The target is an HPt domain-containing protein from Bacillota.

Target sequence: MLEVFYRKVGGDYSNVLYRLENDETILLFLEKFLREDSYQNFLMKYAAHEEKEAYRCIHTLKGVSLNLGFGDLSRISEEIVNEFRAGFPELTVDQFAVLERRYNTVIEGIREVLQKSY

Starting minibinder: ELLRLLERAVRRLARAFYRALKSGSSEESLEELEEAYEEFVEAYEELLEEAEDSDDDDYDEAEDYAFLIVFAYEIIKEFKEKRRRRRRRRRRR

Folding the sequences together gives this model.
Amino acid sequence: MLEVFYRKVGGDYSNVLYRLENDETILLFLEKFLREDSYQNFLMKYAAHEEKEAYRCIHTLKGVSLNLGFGDLSRISEEIVNEFRAGFPELTVDQFAVLERRYNTVIEGIREVLQKSY
Amino acid sequence: ELLRLLERAVRRLARAFYRALKSGSSEESLEELEEAYEEFVEAYEELLEEAEDSDDDDYDEAEDYAFLIVFAYEIIKEFKEKRRRRRRRRRRR
């Protein structure tokens, strides 16, 4: 179940298991990610041109994604973080589309893992 | 190095979460969990302090762990709330 999830999000289940020791702890943190708001806050702060807050939000999303094993989401998040180092970036429509798709894949995958049949 | 110490603290914290889950959040398991959390926060703060005096790469590594401080704190708080609610239900019967 978790192996299928991690393949879906471009991660390495064995690496995450090594970091977090056991499936039960992994599931605790995955559940917390469902309530994590850095993605939504990033969109809001970027649209408002609040550079420091937008950077903090996407950097948080990168760090969470990296450590919880959402490899695909981590890579697009890191790309965006790096663009902030050259000043407030003009992100493309494609970058936002990739970010949204990879985030939704993670959210939907977590819900499937946590959801009971019926 | 400080990163290795932090990684060890994260694994200790994860084991403490597992014990709290298996014990139904017993008082002893929650005390162990809080001790592991404090040790993790101390290790994180040492890494962050070292990163402030070095290049950006060290700072980025320390910052990648900031989410654990928030997530772990909230999960511990939830475990305590569940224990308090179970004790209240038993008294009210």
């Amino acid at each position: 179940m978790l192996e299928v999830f991690y393949r879906k999000v471009g991660g390495d289940y064995s690496n995450v298991l090594y970091r977090l020791e056991n499936d039960e702890t992994i599931l605790l943190f995955l559940e917390k990610f469902l309530r994590e708001d850095s993605y939504q806050n990033f969109l809001m702060k970027y649209a408002a041109h609040e550079e420091k807050e937008a950077y903090r939000c996407i950097h948080t999303l990168k760090g969470v994604s990296l450590n919880l094993g959402f490899g695909d989401l981590s890579r697009i998040s890191e790309e965006i973080v790096n663009e902030f180092r050259a000043g407030f970036p003009e992100l493309t429509v494609d970058q936002f589309a990739v970010l949204e798709r990879r985030y939704n894949t993670v959210i939907e995958g977590i819900r499937e893992v946590l959801q009971k049949s019926y | 190095e400080l990163l290795r110490l932090l990684e060890r603290a994260v694994r200790r914290l994860a084991r403490a979460f597992y014990r709290a889950l298996k014990s139904g959040s017993s008082e002893e398991s929650l005390e162990e969990l809080e001790e592991a959390y404090e040790e993790f926060v101390e290790a994180y703060e040492e890494l962050l302090e070292e990163a402030e005096d070095s290049d950006d790469d060290d700072y980025d590594e320390a910052e990648d762990y900031a989410f654990l401080i928030v997530f772990a704190y909230e999960i511990i708080k939830e475990f305590k709330e569940k224990r308090r609610r179970r004790r209240r239900r038993r008294r009210r019967r």

The structures and binding effects described here may be plausible, but all are computed and none is measured.

Problem: What does F71M, in the binder's third helix, do to the starting design, our first incumbent?

Solution: It is predicted to be tolerated, and the incumbent stays. Phe71 lies against target Lys32, Phe33, Glu36 and Val64. Methionine keeps Lys32 and Phe33 but trades the others for Phe29 and Leu68, while neighbouring binder contacts shift. This largely hydrophobic patch seems to accept a flexible nonpolar chain in place of a ring.

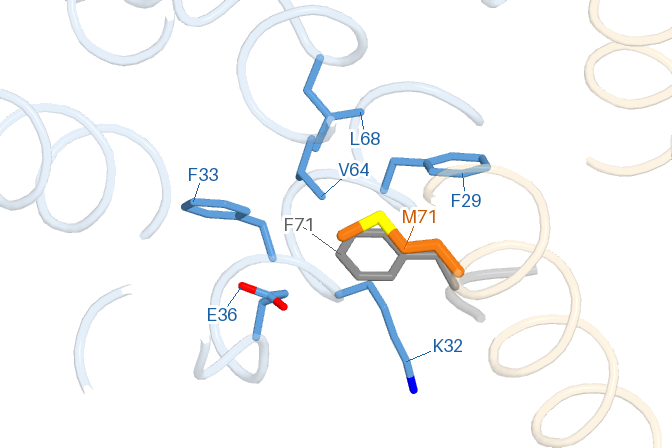
F71M among target Phe29, Lys32, Phe33, Glu36, Val64 and Leu68, with the old side chain gray, the new one orange and the target's residues blue. The close-ups each come from a single predicted structure, whose polar contacts are dashed; some don't hold up in repeat predictions, and the text doesn't count them.

Problem: How does R15K, in the first helix, fare?

Solution: The mutant is a poorer predicted binder and is dropped. Arg15 forms a salt bridge with target Glu21, whereas lysine only rests against it. The charge is the same, so arginine's longer reach and broad guanidinium group may be what matters.

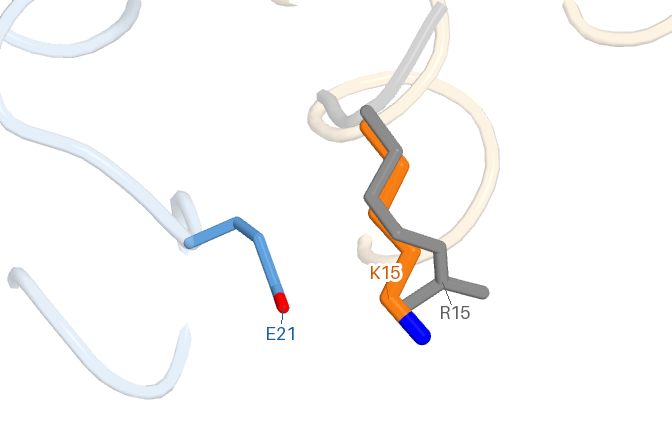
R15K beside target Glu21.

Problem: What follows from E63Y in the third helix?

Solution: The edit is predicted to be damaging and is not kept. Glu63 leans on target His59, which tyrosine hardly reaches, and binder Phe67 loses contact with target Gly63. A rigid ring may fit here less easily than a flexible chain.

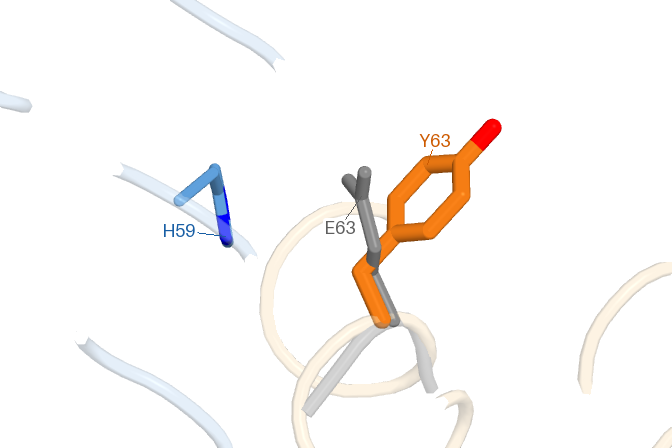
E63Y beside target His59.

Problem: How does V10L, in the first helix, compare with the incumbent?

Solution: It is predicted to be advantageous and becomes the incumbent. Val10 only grazes target Arg19 and Leu20, while the longer leucine settles against both. The added nonpolar contact apparently outweighs the loss of binder Arg11's salt bridge to target Glu21.

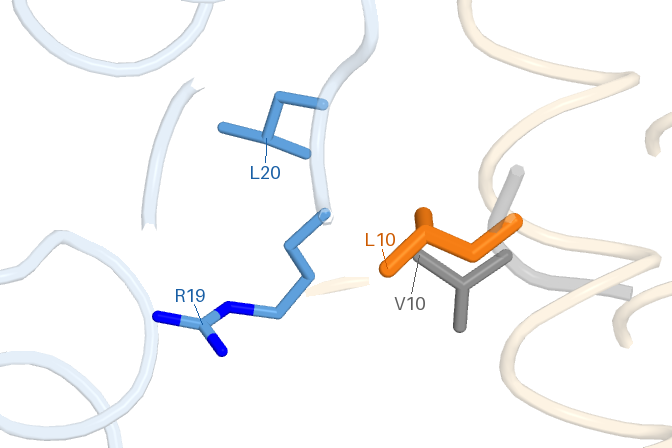
V10L with target Arg19 and Leu20.

Problem: What happens when R11V in the first helix accompanies E63H in the third?

Solution: The pair is predicted to be severely damaging and is discarded. Arg11 hydrogen-bonds to target Tyr18 and lies against both it and Glu21; the short valine retains only Glu21. His63 scarcely meets target His59, which glutamate did contact. Either edit could be responsible, or both.

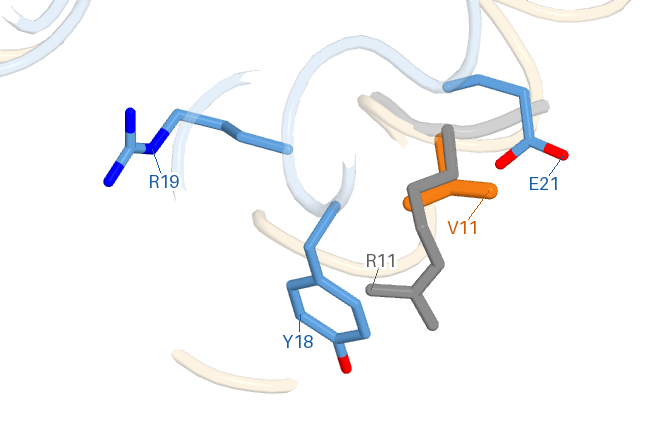
R11V near target Tyr18, Arg19 and Glu21.

Problem: What is the effect of D60E in the third helix?

Solution: Predicted binding is essentially unchanged, so the incumbent remains. Aspartate and glutamate each form a salt bridge with target Arg85, suggesting that this pairing has room for either length of acidic side chain.

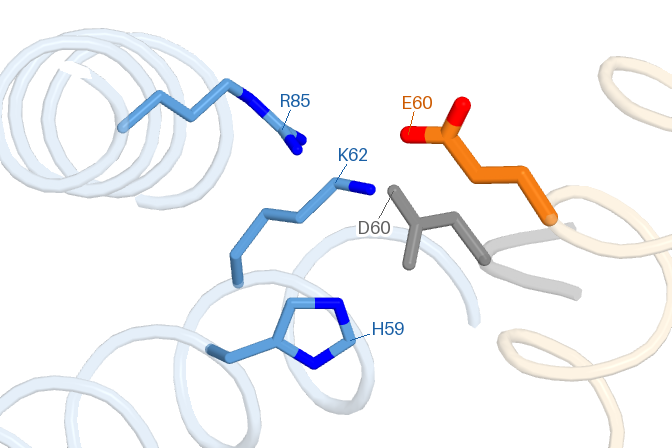
D60E near target His59, Lys62 and Arg85.

Problem: How do A14T in the first helix and I75Y in the third fare together?

Solution: This mutant is a far poorer predicted binder and is set aside. In the incumbent, Ala14 nestles against target Leu20 and Thr25, with backbone hydrogen bonds to Asn22 and Thr25, while Ile75 contacts target Leu28, Phe29 and Lys32. The mutant cannot be placed reliably on the target, so its contacts are unknown. Both edits add bulk and a hydroxyl at close-fitting sites, but their effects cannot be separated.

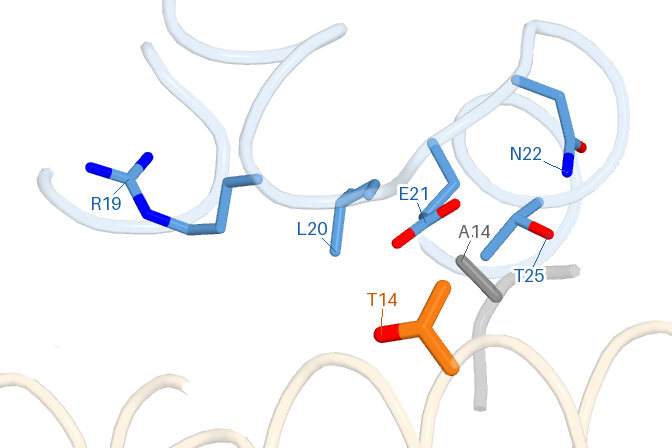
A14T with target Arg19, Leu20, Glu21, Asn22 and Thr25.

Problem: What does L10Q do in the first helix?

Solution: It is predicted to be strongly damaging, and leucine stays. Glutamine keeps target Leu20 but lets go of Arg19. Binder Ala14 also loses its backbone hydrogen bond to target Asn22, although binder Arg11 regains its salt bridge to Glu21. Together with the valine result, this suggests that position 10 needs both reach and nonpolar character.

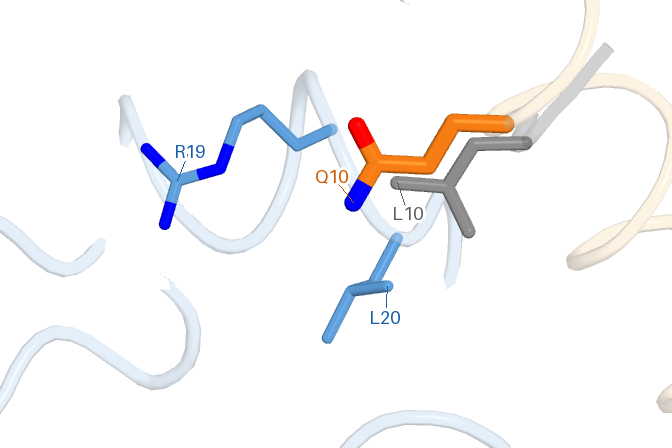
L10Q with target Arg19 and Leu20.

Problem: What comes of combining Y65Q and F71M, both in the third helix?

Solution: The combination is a poorer predicted binder and is not carried forward. Gln65 gains a hydrogen bond to target Asn67, which tyrosine only brushed. Met71 keeps target Phe29, Lys32 and Phe33, exchanging Glu36 and Val64 for Leu68. Since F71M alone was tolerated, suspicion falls on Y65Q, though that comparison used an earlier incumbent. A new hydrogen bond evidently does not guarantee a predicted gain.

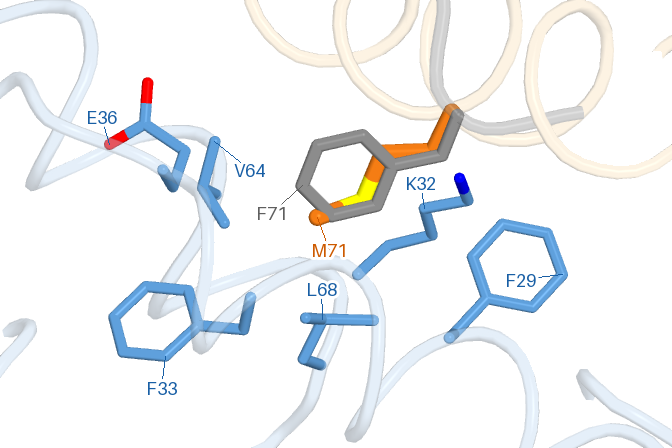
F71M among target Phe29, Lys32, Phe33, Glu36, Val64 and Leu68.

Problem: What about F67P with R87M, both in the third helix?

Solution: The result is a better predicted binder, and both edits enter the incumbent. Phe67 covers target Thr60, Gly63 and Val64, whereas proline touches only Val64; binder Tyr65 now rests against target Asn67. Position 87 makes no lasting contact with the target as either residue. The contacts do not readily explain the gain, especially as proline usually strains a helix, and neither edit can be credited alone.

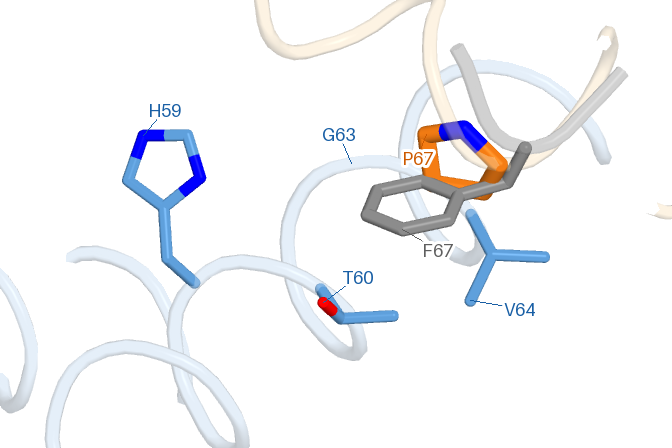
F67P near target His59, Thr60, Gly63 and Val64.

Problem: How does the design respond to E1S at its N-terminus and Y18R in the first helix?

Solution: These edits are predicted to be advantageous, giving a new incumbent. Arg18 preserves tyrosine's contacts with target Asn22 and Glu24 and adds a salt bridge to Glu24, while binder Phe17 slips away from target Thr25. Residue 1 has no persistent target contact before or after. The new charge pair is a plausible cause, but Y18R is never tested alone.

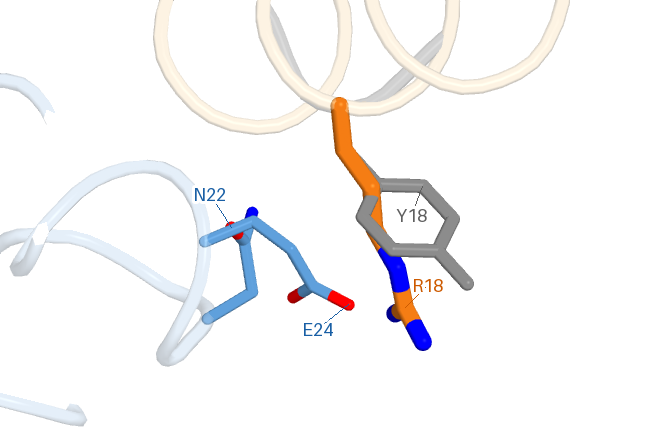
Y18R with target Asn22 and Glu24.

Problem: What results from A14Y in the first helix plus D64M in the third?

Solution: The pair is predicted to be tolerated, and the incumbent holds. Tyr14 keeps target Leu20 and reaches Arg19 and Phe29, but gives up Thr25 and alanine's backbone hydrogen bonds. Binder Leu10 loses target Arg19 and Leu20, so the ring may be taking over its role. Met64 keeps target Gly63 and adds His59, forfeiting aspartate's salt bridge to Lys62 and backbone hydrogen bond to Asn67. New packing may offset the lost polar bonds.

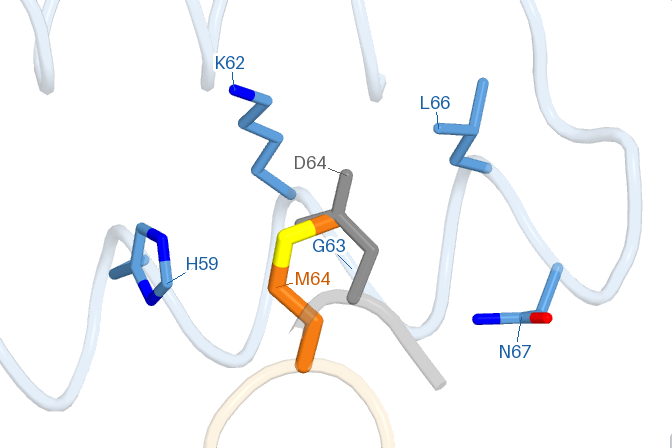
D64M near target His59, Lys62, Gly63, Leu66 and Asn67.

Problem: How does a mutant carrying F17Q in the first helix and L68F in the third compare?

Solution: It is a much poorer predicted binder and goes no further. Phe17 sits against target Leu28 and Phe29, which glutamine merely skims. Phe68 keeps leucine's contacts with target Phe29 and Asn67 and adds target Leu68, while binder Asp64 loses target Gly63. Removing a ring from a hydrophobic patch is the likelier cause, although crowding by Phe68 cannot be excluded.

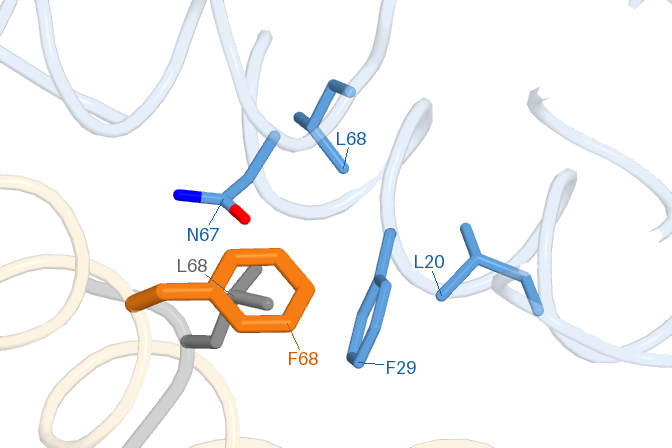
L68F among target Leu20, Phe29, Asn67 and Leu68.

Problem: What does A14I, in the first helix, do by itself?

Solution: The edit is predicted to be highly damaging, so alanine stays. Isoleucine adds target Glu21 and Phe29 to Leu20 and Thr25, but the backbone hydrogen bonds to Asn22 and Thr25 disappear. Binder Leu10 loses target Arg19 and Leu20, and binder Arg11 loses target Tyr18. Size alone is an unlikely explanation, because tyrosine was tolerated alongside D64M. Isoleucine and threonine both branch next to the backbone, which may hinder the helix's close approach.

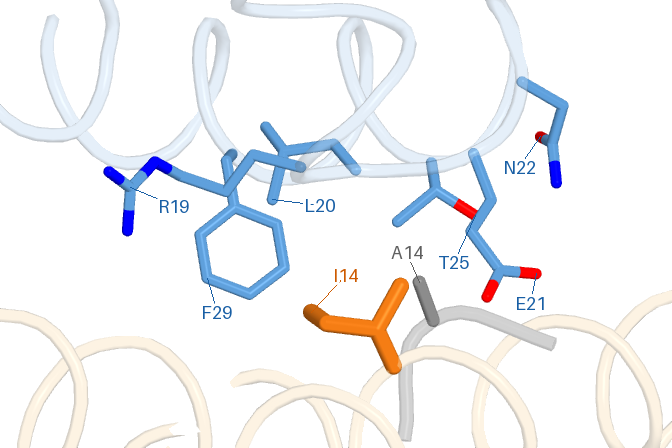
A14I with target Arg19, Leu20, Glu21, Asn22, Thr25 and Phe29.

Problem: What is the outcome of Y65F in the third helix?

Solution: The edit is predicted to be neutral, leaving the incumbent in place. Both rings lie against target Asn67, so the tyrosine hydroxyl appears dispensable.

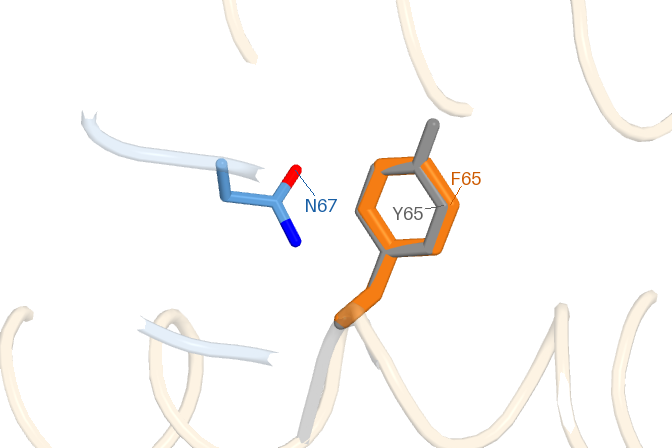
Y65F beside target Asn67.

Problem: How does D64N, in the third helix, turn out?

Solution: It is predicted to be tolerated but is not adopted. Asparagine keeps the contact with target Gly63 and the backbone hydrogen bond to Asn67, losing the salt bridge to Lys62. That charge pair seems to contribute little, consistent with the mutant carrying D64M.

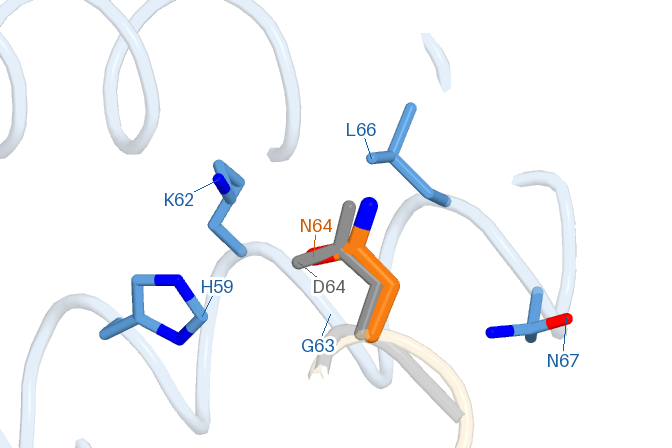
D64N near target His59, Lys62, Gly63, Leu66 and Asn67.

Problem: What do D57Y and E63I, both in the third helix, do together?

Solution: Predicted binding stays about level, and the incumbent is retained. Neither residue at position 57 engages the target consistently. Ile63 lies against target His59, which Glu63 only grazes in this incumbent, but the closer contact brings no evident benefit to the pair.

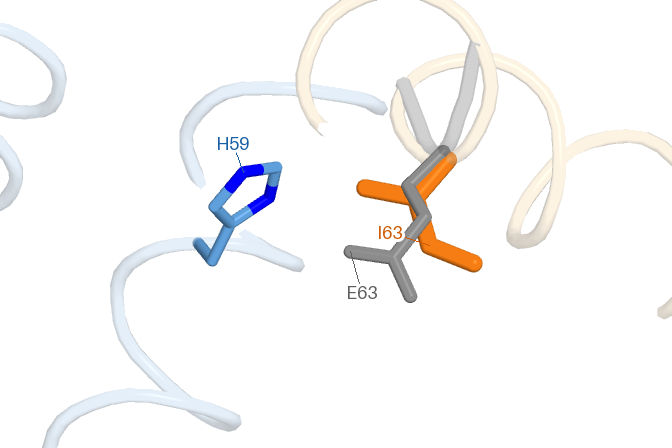
E63I beside target His59.

The best design overall is the last incumbent, which carries E1S, V10L, Y18R, F67P and R87M. It is a far better predicted binder than the starting design, and its interface is modelled with confidence.

Final sequence: SLLRLLERALRRLARAFRRALKSGSSEESLEELEEAYEEFVEAYEELLEEAEDSDDDDYDEAEDYAPLIVFAYEIIKEFKEKRRRRMRRRRRR

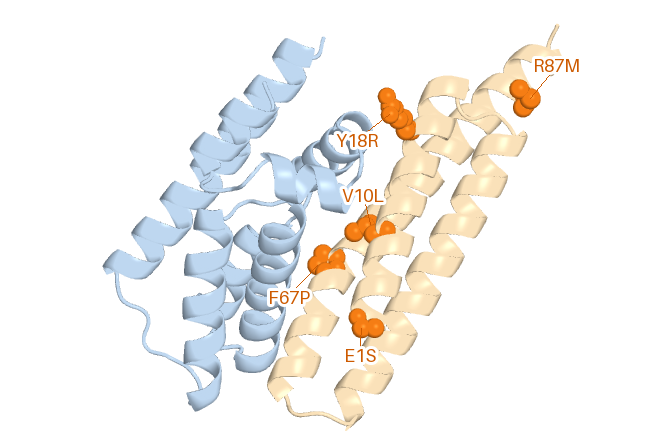
The whole final complex, with the target pale blue, the binder pale orange and the side chains that differ from the start as orange spheres.

What, then, does this target want? In the binder's first helix, the predictions favor a nonpolar side chain with leucine's reach at position 10, against target Arg19 and Leu20. They favor alanine at 14, where the backbone hydrogen-bonds to target Asn22 and Thr25, and arginine at 15 for target Glu21. Paired edits lend more tentative support to Arg11 against target Tyr18, Arg18 opposite target Glu24, and Phe17 on target Leu28 and Phe29.

In the third helix, the predicted interface rests on hydrophobic Leu68, Phe71 and Ile75 around target Phe29, with methionine acceptable at 71. Binder Glu74 and Glu78 pair with target Lys32, though neither is tested. Either acid serves at 60 opposite target Arg85, position 64 needs no charge, and tyrosine or phenylalanine suits 65. Pro67 is favored only as tested, together with Met87.

The predictions argue against glutamine at 10, isoleucine at 14, lysine at 15 and tyrosine at 63. With less certainty, they also discourage threonine at 14, a short side chain at 11, and polar replacements at 17, 65 and 75.